The binder covered a surface of an ABM domain-containing protein from Micromonospora where helices lay beside strands, mixing aromatic and aliphatic side chains with charged ones. The binder was an antibody Fv, made of a VH and a VL domain. All structures and outcomes here were computed, and none was measured.

Target sequence: MSVITLTQFTIEPGVAGALRTRHTELVAAIRSATPGLVEARLGSVDEQTWVGIWRWDCAEHLQAARRIAPDLPETAAAFSLARAITADDVAVVDEH

Starting design: VH: QVQLQESGPGLVKPSETLSLTCTVSGGLNRNYLFTWIRQPPGKGLEWIGYISYSGSTNYNPSLKSRVTISVDTSKSQFSLKLSSVTAADTAVYYCATAKQGGIFPLLALDVWGHGTTVTVSS VL: DIQMTQSPSSVSASVGDRVTITCRASQGISYYLAWYQQKPGKAPKLLIYAARFLQSGVPSRFSGSGSGTDFTLTISSLQPEDFATYYCQQSRDYPWTFGQGTKVEIK

Structure prediction before any mutation:
Amino acid sequence: MSVITLTQFTIEPGVAGALRTRHTELVAAIRSATPGLVEARLGSVDEQTWVGIWRWDCAEHLQAARRIAPDLPETAAAFSLARAITADDVAVVDEH
Amino acid sequence: QVQLQESGPGLVKPSETLSLTCTVSGGLNRNYLFTWIRQPPGKGLEWIGYISYSGSTNYNPSLKSRVTISVDTSKSQFSLKLSSVTAADTAVYYCATAKQGGIFPLLALDVWGHGTTVTVSS
Amino acid sequence: DIQMTQSPSSVSASVGDRVTITCRASQGISYYLAWYQQKPGKAPKLLIYAARFLQSGVPSRFSGSGSGTDFTLTISSLQPEDFATYYCQQSRDYPWTFGQGTKVEIK
């Protein structure tokens, strides 16, 4: 069963370009280190509120990624831009 | 806002099983780990273990042979059983939630129950 | 098991003082570090998650810093309601472990 992870970054508006760059680098690092990341999008709710929308092919691959992601230098780089980070898992129950 | 409340007997005889229930207002969901922590009188905090929404458990190795944590999603509850208790198991027992969502599972214990005192005495 | 060592064991301080509490992990824990405040007879309350992010509703005089093995909680200007015991806790590896606590007392 696929899982979507939502990661919300609250940032100062002036760092949005840097966030986009660091999100790209983080996605590449995750894909290089662990399998199962099918899709990764970064969206904007407003100037301060940005959401990474990542789709995983199964829960087991997400769990494997969770064990390594915090130790990647790209994680710290993205973290450093945020004033707050929140996150949710969403199980995909219907898809059209 | 999620609220947690522990319930169960406050007095348990040695060698018997300590049994507690935590009721979660607002229901259980997949973004949380449902956690038990204890604090002996005048001492620090000890993590007992957790159960996930789907029933996966992780226990402190020091207690693993005596601990069972269970979840009942239909009742919005999770429970602790600790078998073969001794006086060393006398403590305040807390239930708490840890948010695990996203690729960066922060795992901080963000909501705690009030705690319930359990005394092991003959 | 990852040992969490807090320093100092206790602090005697006055209202308005800057208070700094340190926490050292016996091995690297990245950002998997939280700080809690506990008052007598009450449950712990989360202050800081992921080493540096302030939990919602926590006053801005609290701040956290550090990564890896060395972490700091700072209270920039101590208030009467801040007299409590403070705990750090790691969640990088099982079992999750707490520091032994730091009691902040009125001078």

Numbering runs sequentially along each chain rather than by an antibody scheme. Binder residues are marked VH or VL, and unmarked residues belong to the target. At the start, CDR-H3 reached among Trp54, Trp56 and the neighboring helices, while CDR-H1 met the strand carrying Asp88 and Asp89. VL lay along Pro70, Phe79 and Ile85.

## Round 1: VH G102L and L106T

Together, VH G102L and L106T, both in CDR-H3, brought a large predicted loss against the starting design. The backbone of VH Gly102 had hydrogen-bonded to Arg66 and Asp89. Leucine gave up those bonds and leaned against Trp54, Trp56, Leu62, Ala65 and Arg66. VH Leu106 had only grazed Ile85, and threonine found no lasting partner. This round alone could not apportion the blame.

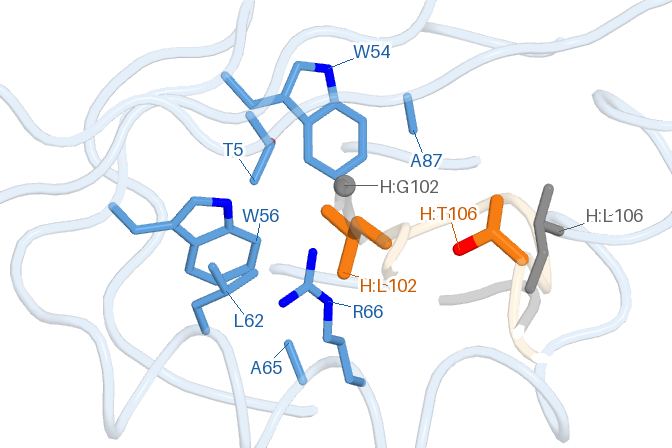
VH G102L and L106T with target Trp54, Trp56, Leu62 and Arg66, showing old side chains in gray, new ones in orange and target residues in blue. The close-ups each come from a single predicted structure, whose polar contacts are dashed; some don't hold up in repeat predictions, and the text doesn't count them.

## Round 2: VH G102A

VH G102A was predicted to be harmful. Alanine kept the backbone bond to Arg66 and touched Thr7, but lost the bond to Asp89, while VH Ile103 slipped away from Ala69. Even a methyl group apparently disturbed the loop here.

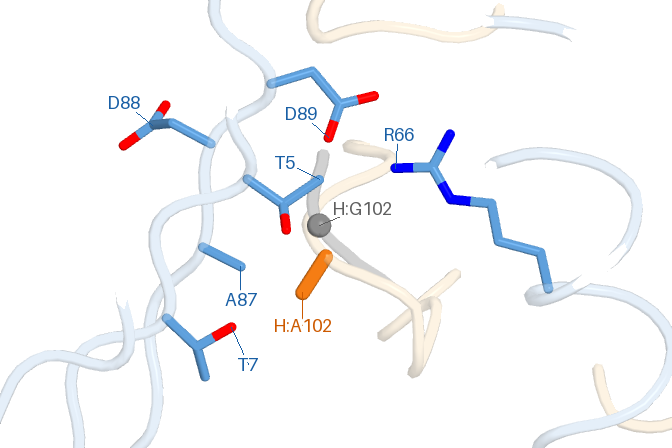
VH G102A with target Thr7, Arg66 and Asp89.

## Round 3: VH N31A

The calculation disfavored VH N31A, in CDR-H1. Asparagine had rested against Asp88 and Asp89 and hydrogen-bonded to the Asp89 backbone. Alanine held neither residue, and VH Arg30 also left Ala91. The amide probably helped tether this loop to the strand.

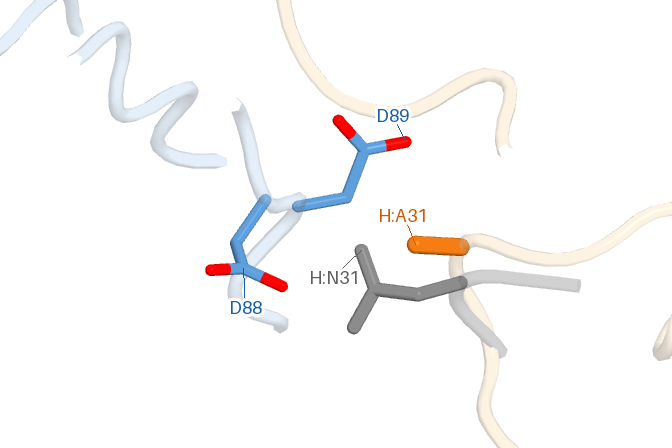
VH N31A with target Asp88 and Asp89.

## Round 4: VL Y31I

VL Y31I, in CDR-L1, was predicted to be tolerated, with no clear change. Tyrosine had touched Ala76 and Phe79, whereas isoleucine reached only Phe79, suggesting that an aliphatic side chain could serve about as well as a ring. The substitution was not carried forward.

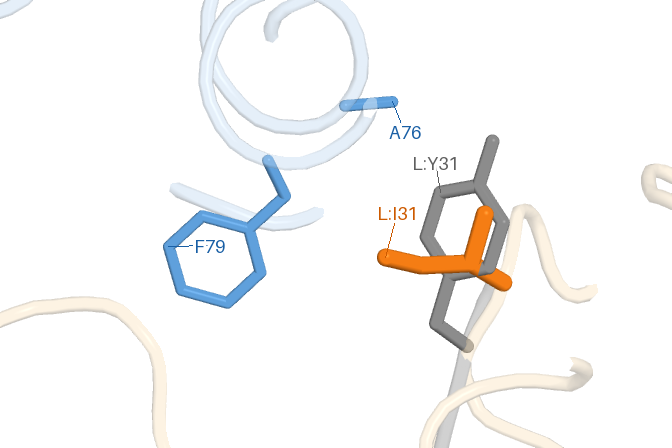
VL Y31I with target Ala76 and Phe79.

## Round 5: VH G102L

On its own, VH G102L made a far poorer predicted binder. Leucine touched Thr5 and Leu62, again at the cost of glycine's backbone bonds. A new bond from the VH Gly101 backbone to Arg66 evidently did not compensate. A large loss therefore did not require the second substitution of round 1.

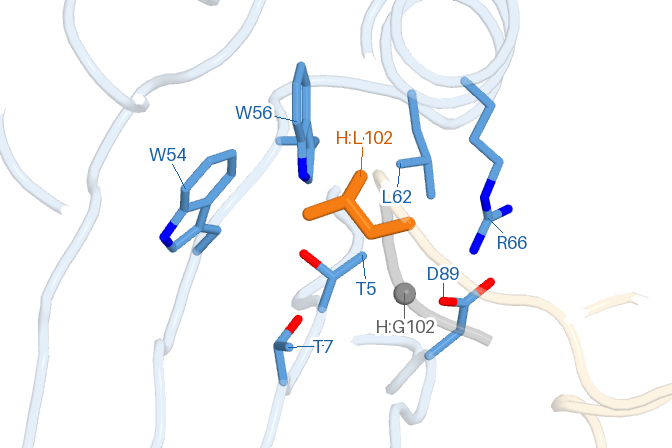
VH G102L with target Thr5, Leu62, Arg66 and Asp89.

## Round 6: VL S30T

VL S30T, in CDR-L1, gave a predicted gain and became part of the best design so far. Serine had hydrogen-bonded to the Pro70 backbone, while threonine nestled against that residue instead. Its extra methyl group may have suited the nonpolar proline ring. Elsewhere, VL Ala50 reached Phe79 and VH Leu106 reached Thr86.

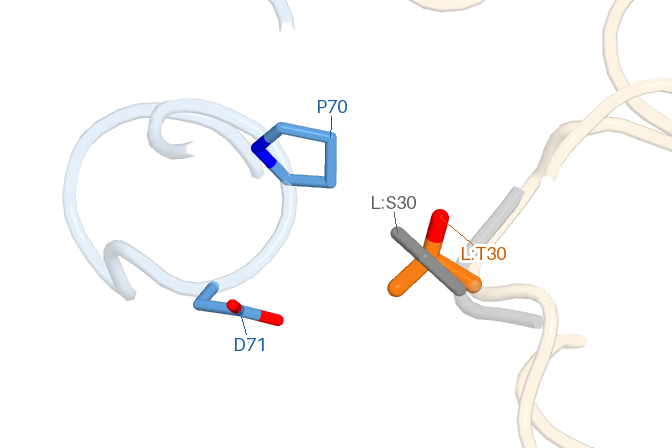
VL S30T with target Pro70 and Asp71.

## Round 7: VH I103F

VH I103F, in CDR-H3, was predicted to be damaging relative to the round 6 design. Isoleucine had sat among Leu26, Trp54, Trp56 and Ala69. Phenylalanine left Trp56 and extended to Thr7 and Phe79, while VH Phe104 lost Phe9 and VH Leu106 lost Ile85 and Thr86. Despite new hydrogen bonds elsewhere, the ring seemed too bulky to leave its neighbors well seated.

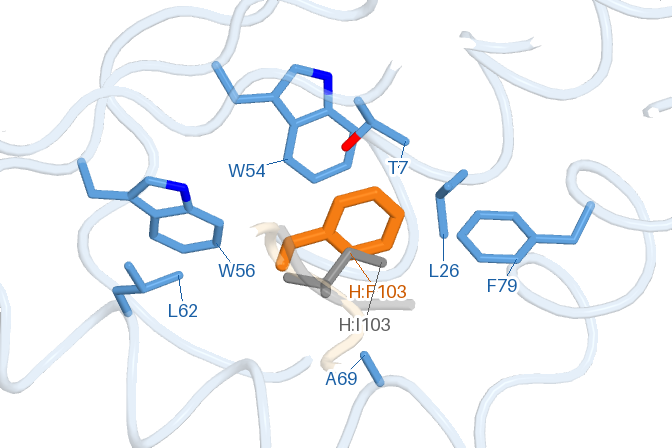
VH I103F with target Thr7, Leu26, Trp54, Trp56 and Phe79.

## Round 8: VH G101T and VL R92W

Combining VH G101T in CDR-H3 with VL R92W in CDR-L3 produced a large predicted loss. Glycine had only brushed the target, whereas threonine pressed against Ala87, Asp88 and Asp89 and bonded to the Ala87 backbone. Tryptophan lay against Pro70 and Asp71 but could not replace arginine's salt bridge to Asp71. Crowding, the missing charge pair or both could have been responsible.

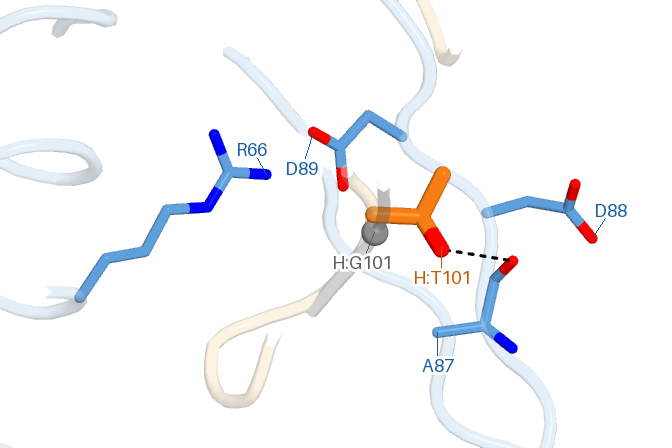
VH G101T with target Arg66, Ala87, Asp88 and Asp89.

## Round 9: VH Q100E

VH Q100E, in CDR-H3, was predicted to be advantageous and joined VL S30T in the best design so far. Glutamine had made only glancing contact with Gln63, Arg66, Ala87 and Asp89. Glutamate formed a salt bridge with Arg66. The two side chains are nearly the same size, so the added charge was the likely benefit.

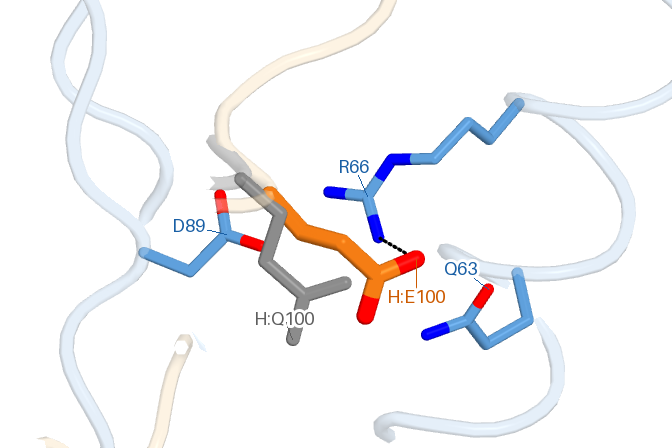
VH Q100E with target Gln63, Arg66 and Asp89.

## Round 10: VH G101L and I103V

With VH G101L and I103V, the design was a poorer predicted binder than that of round 9. Leucine pushed against Ala87, Asp88 and Asp89, where glycine had hardly made contact. VH Asn31 lost its bond to Asp89, and VH Lys99 its salt bridge to Asp88. Valine kept isoleucine's contacts with Trp54 and Ala65 but exchanged Leu26 and Ala69 for Trp56 and Leu62.

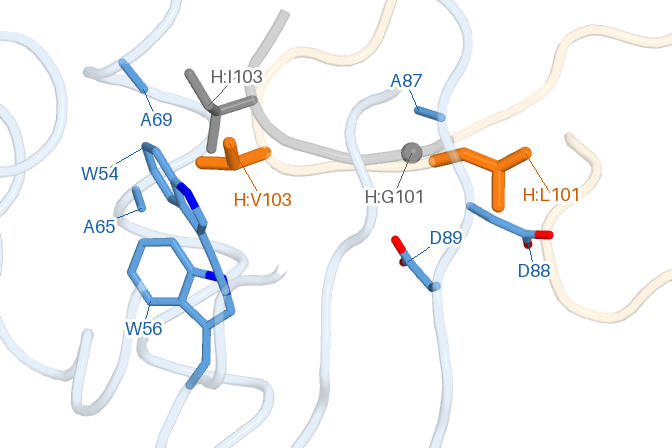
VH G101L and I103V with target Trp54, Trp56, Ala65, Asp88 and Asp89.

## Round 11: VH G101L

VH G101L alone was strongly disfavored by the calculation. Leucine again lay against Ala87, Asp88 and Asp89, while VH Phe104 lost Leu26 and Ala78, and VL Thr30 lost Pro70. As with threonine, added bulk beside this acidic strand may have shifted the loop. The milder loss in round 10 suggested that VH I103V had offset some of the harm.

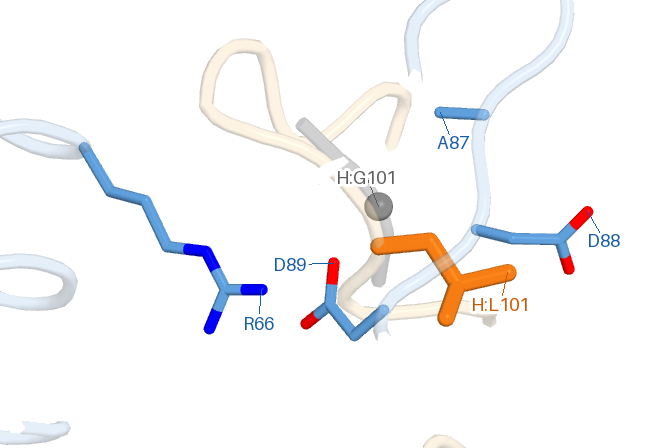
VH G101L with target Arg66, Ala87, Asp88 and Asp89.

## Round 12: VH G102E

A large predicted loss followed VH G102E. Glutamate retained the backbone bond to Arg66, bonded to Gln63 and touched Leu62. However, it lost glycine's bond to Asp89 and placed a negative charge near that aspartate. Repulsion probably compounded the poor fit that alanine and leucine had also suggested.

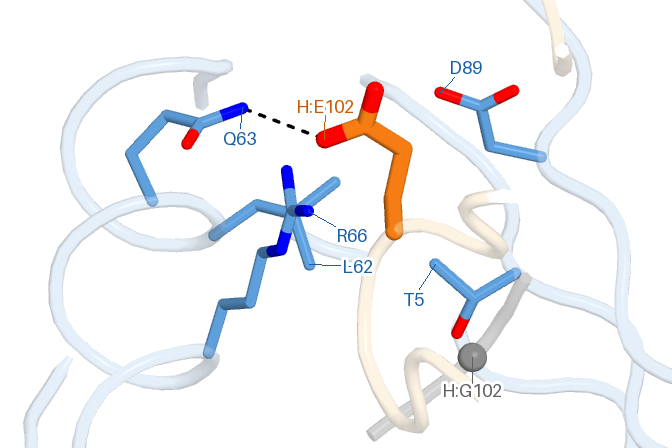
VH G102E with target Leu62, Gln63, Arg66 and Asp89, with the old binder laid onto the new pose.

## Round 13: VH I103V and VL Y32L

The calculation favored VH I103V together with VL Y32L, in CDR-L1, and both entered the best design so far. Valine again traded Leu26 and Ala69 for Trp56 and Leu62, and leucine preserved tyrosine's contact with Pro70. Along the strand, VH Arg30 regained Ala91, VH Asn31 regained Asp88, and VH Lys99 bonded to the Ala87 backbone. Rounds 10 and 11 hinted that valine contributed, but neither substitution was tested alone.

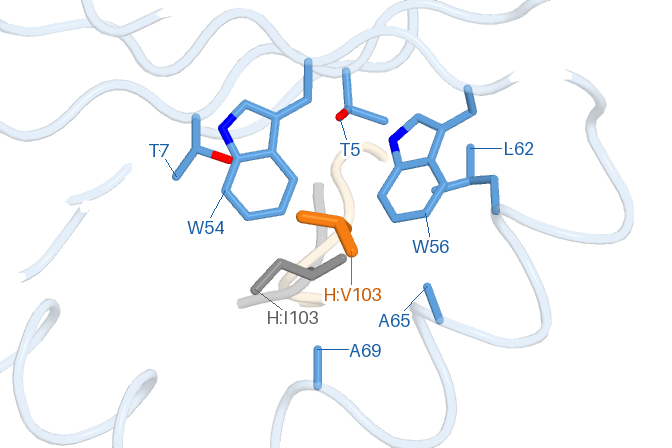
VH I103V with target Trp54, Trp56, Leu62, Ala65 and Ala69.

## Round 14: VH P105Q and VL F53Y

VH P105Q in CDR-H3, paired with VL F53Y in CDR-L2, was predicted to be harmful relative to round 13. Glutamine kept proline's contacts with Arg66 and Pro70 and added a bond to the Arg66 backbone. Tyrosine stayed against Arg83, Ala84 and Ile85 and bonded to the Phe79 backbone, but lost phenylalanine's nonpolar contact with Phe79 and Ala82. That loss, or the removal of proline's rigidity, may have outweighed the new bonds.

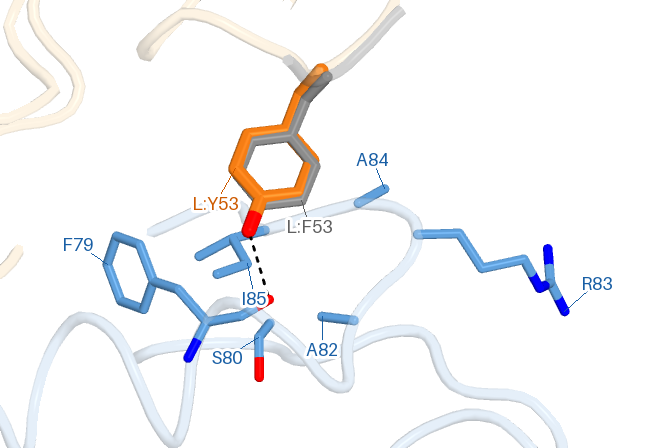
VL F53Y with target Phe79, Ala82, Arg83, Ala84 and Ile85.

## Round 15: VL F53A

VL F53A resulted in a predicted loss. Phenylalanine had spanned Phe79 and the stretch from Ala82 to Ile85, whereas alanine reached only Ala84. VL Arg52 also lost its bond to Phe79, and VH Glu100 its salt bridge to Arg66. The ring probably both covered this patch and steadied the wider interface.

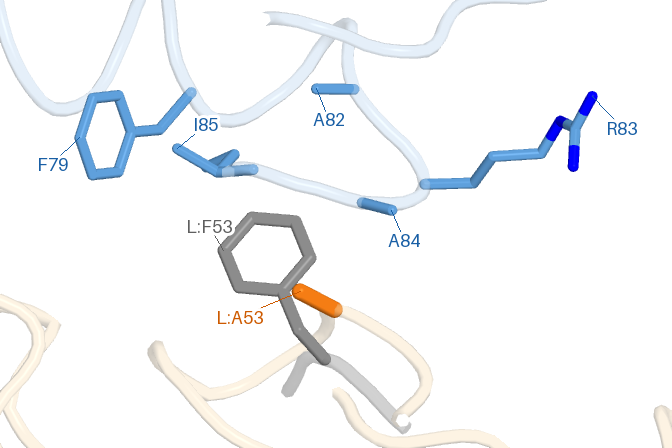
VL F53A with target Phe79, Ala82, Arg83, Ala84 and Ile85.

## Round 16: VH R30S and V103L

VH R30S, in CDR-H1, and VH V103L were together predicted to be highly damaging. Serine did not maintain arginine's contact with Ala91. Leucine kept Trp54, Trp56 and Ala65 but swapped Leu62 for Ile30 and Ala69, and VH Phe104 lost Trp54. Crowding would be consistent with round 7, though the two substitutions were not separated.

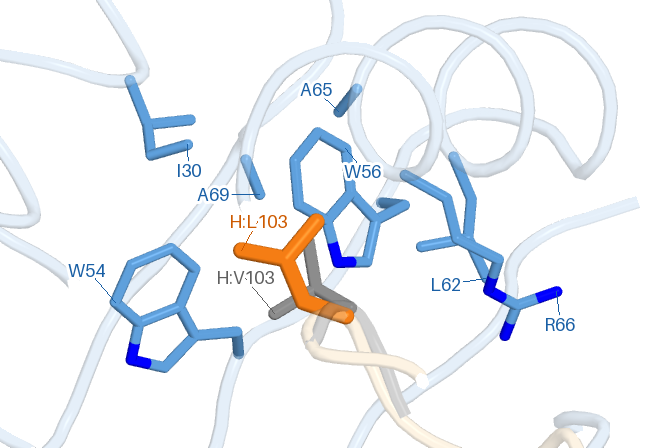
VH V103L with target Ile30, Trp54, Trp56, Leu62 and Ala69.

## What the target wants from a binder

The best design overall came from round 13 and carried VH Q100E, VH I103V, VL S30T and VL Y32L. It was a far better predicted binder than the start, with a confidently modelled interface.

Final design: VH: QVQLQESGPGLVKPSETLSLTCTVSGGLNRNYLFTWIRQPPGKGLEWIGYISYSGSTNYNPSLKSRVTISVDTSKSQFSLKLSSVTAADTAVYYCATAKEGGVFPLLALDVWGHGTTVTVSS VL: DIQMTQSPSSVSASVGDRVTITCRASQGITYLLAWYQQKPGKAPKLLIYAARFLQSGVPSRFSGSGSGTDFTLTISSLQPEDFATYYCQQSRDYPWTFGQGTKVEIK

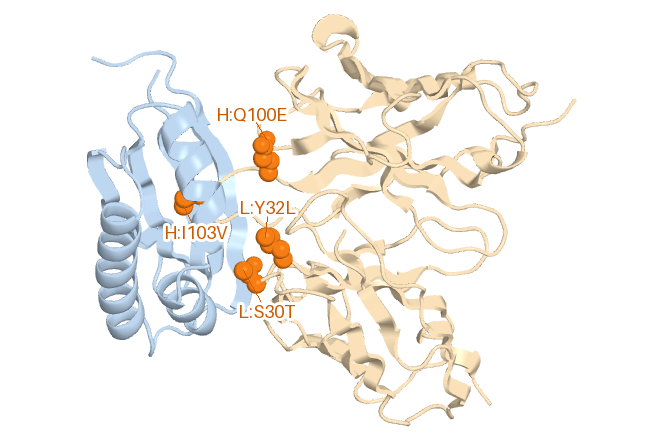
The whole final complex, with the target in pale blue, the binder in pale orange and side chains that differ from the start as orange spheres.

The predictions favored a CDR-H3 with a compact hydrophobic residue, VH Val103, against Trp54, Trp56, Leu62 and Ala65. Beside it, VH Phe104 spread from Thr7 and Leu26 to Phe79, although it was never varied. Glycine was preferred at VH 101 and 102, the latter bonding through its backbone to Arg66 and Asp89.

Around this core, the predictions favored an acid at VH 100 facing Arg66, asparagine at VH 31 for the Asp89 backbone, threonine at VL 30 against Pro70, and phenylalanine at VL 53 across Phe79 and the adjoining strand. VL 31 accepted tyrosine or isoleucine. Salt bridges from VH Lys99 to Asp88 and from VL Arg92 to Asp71 were retained, though neither was tested in isolation.

The calculations argued against side chains at VH 101 or 102, including an acid beside Asp89, against extra bulk at VH 103, and against trimming VH Asn31 or VL Phe53 to alanine. New contacts often accompanied a predicted loss, so fit across the whole interface seemed to matter more than any added touch.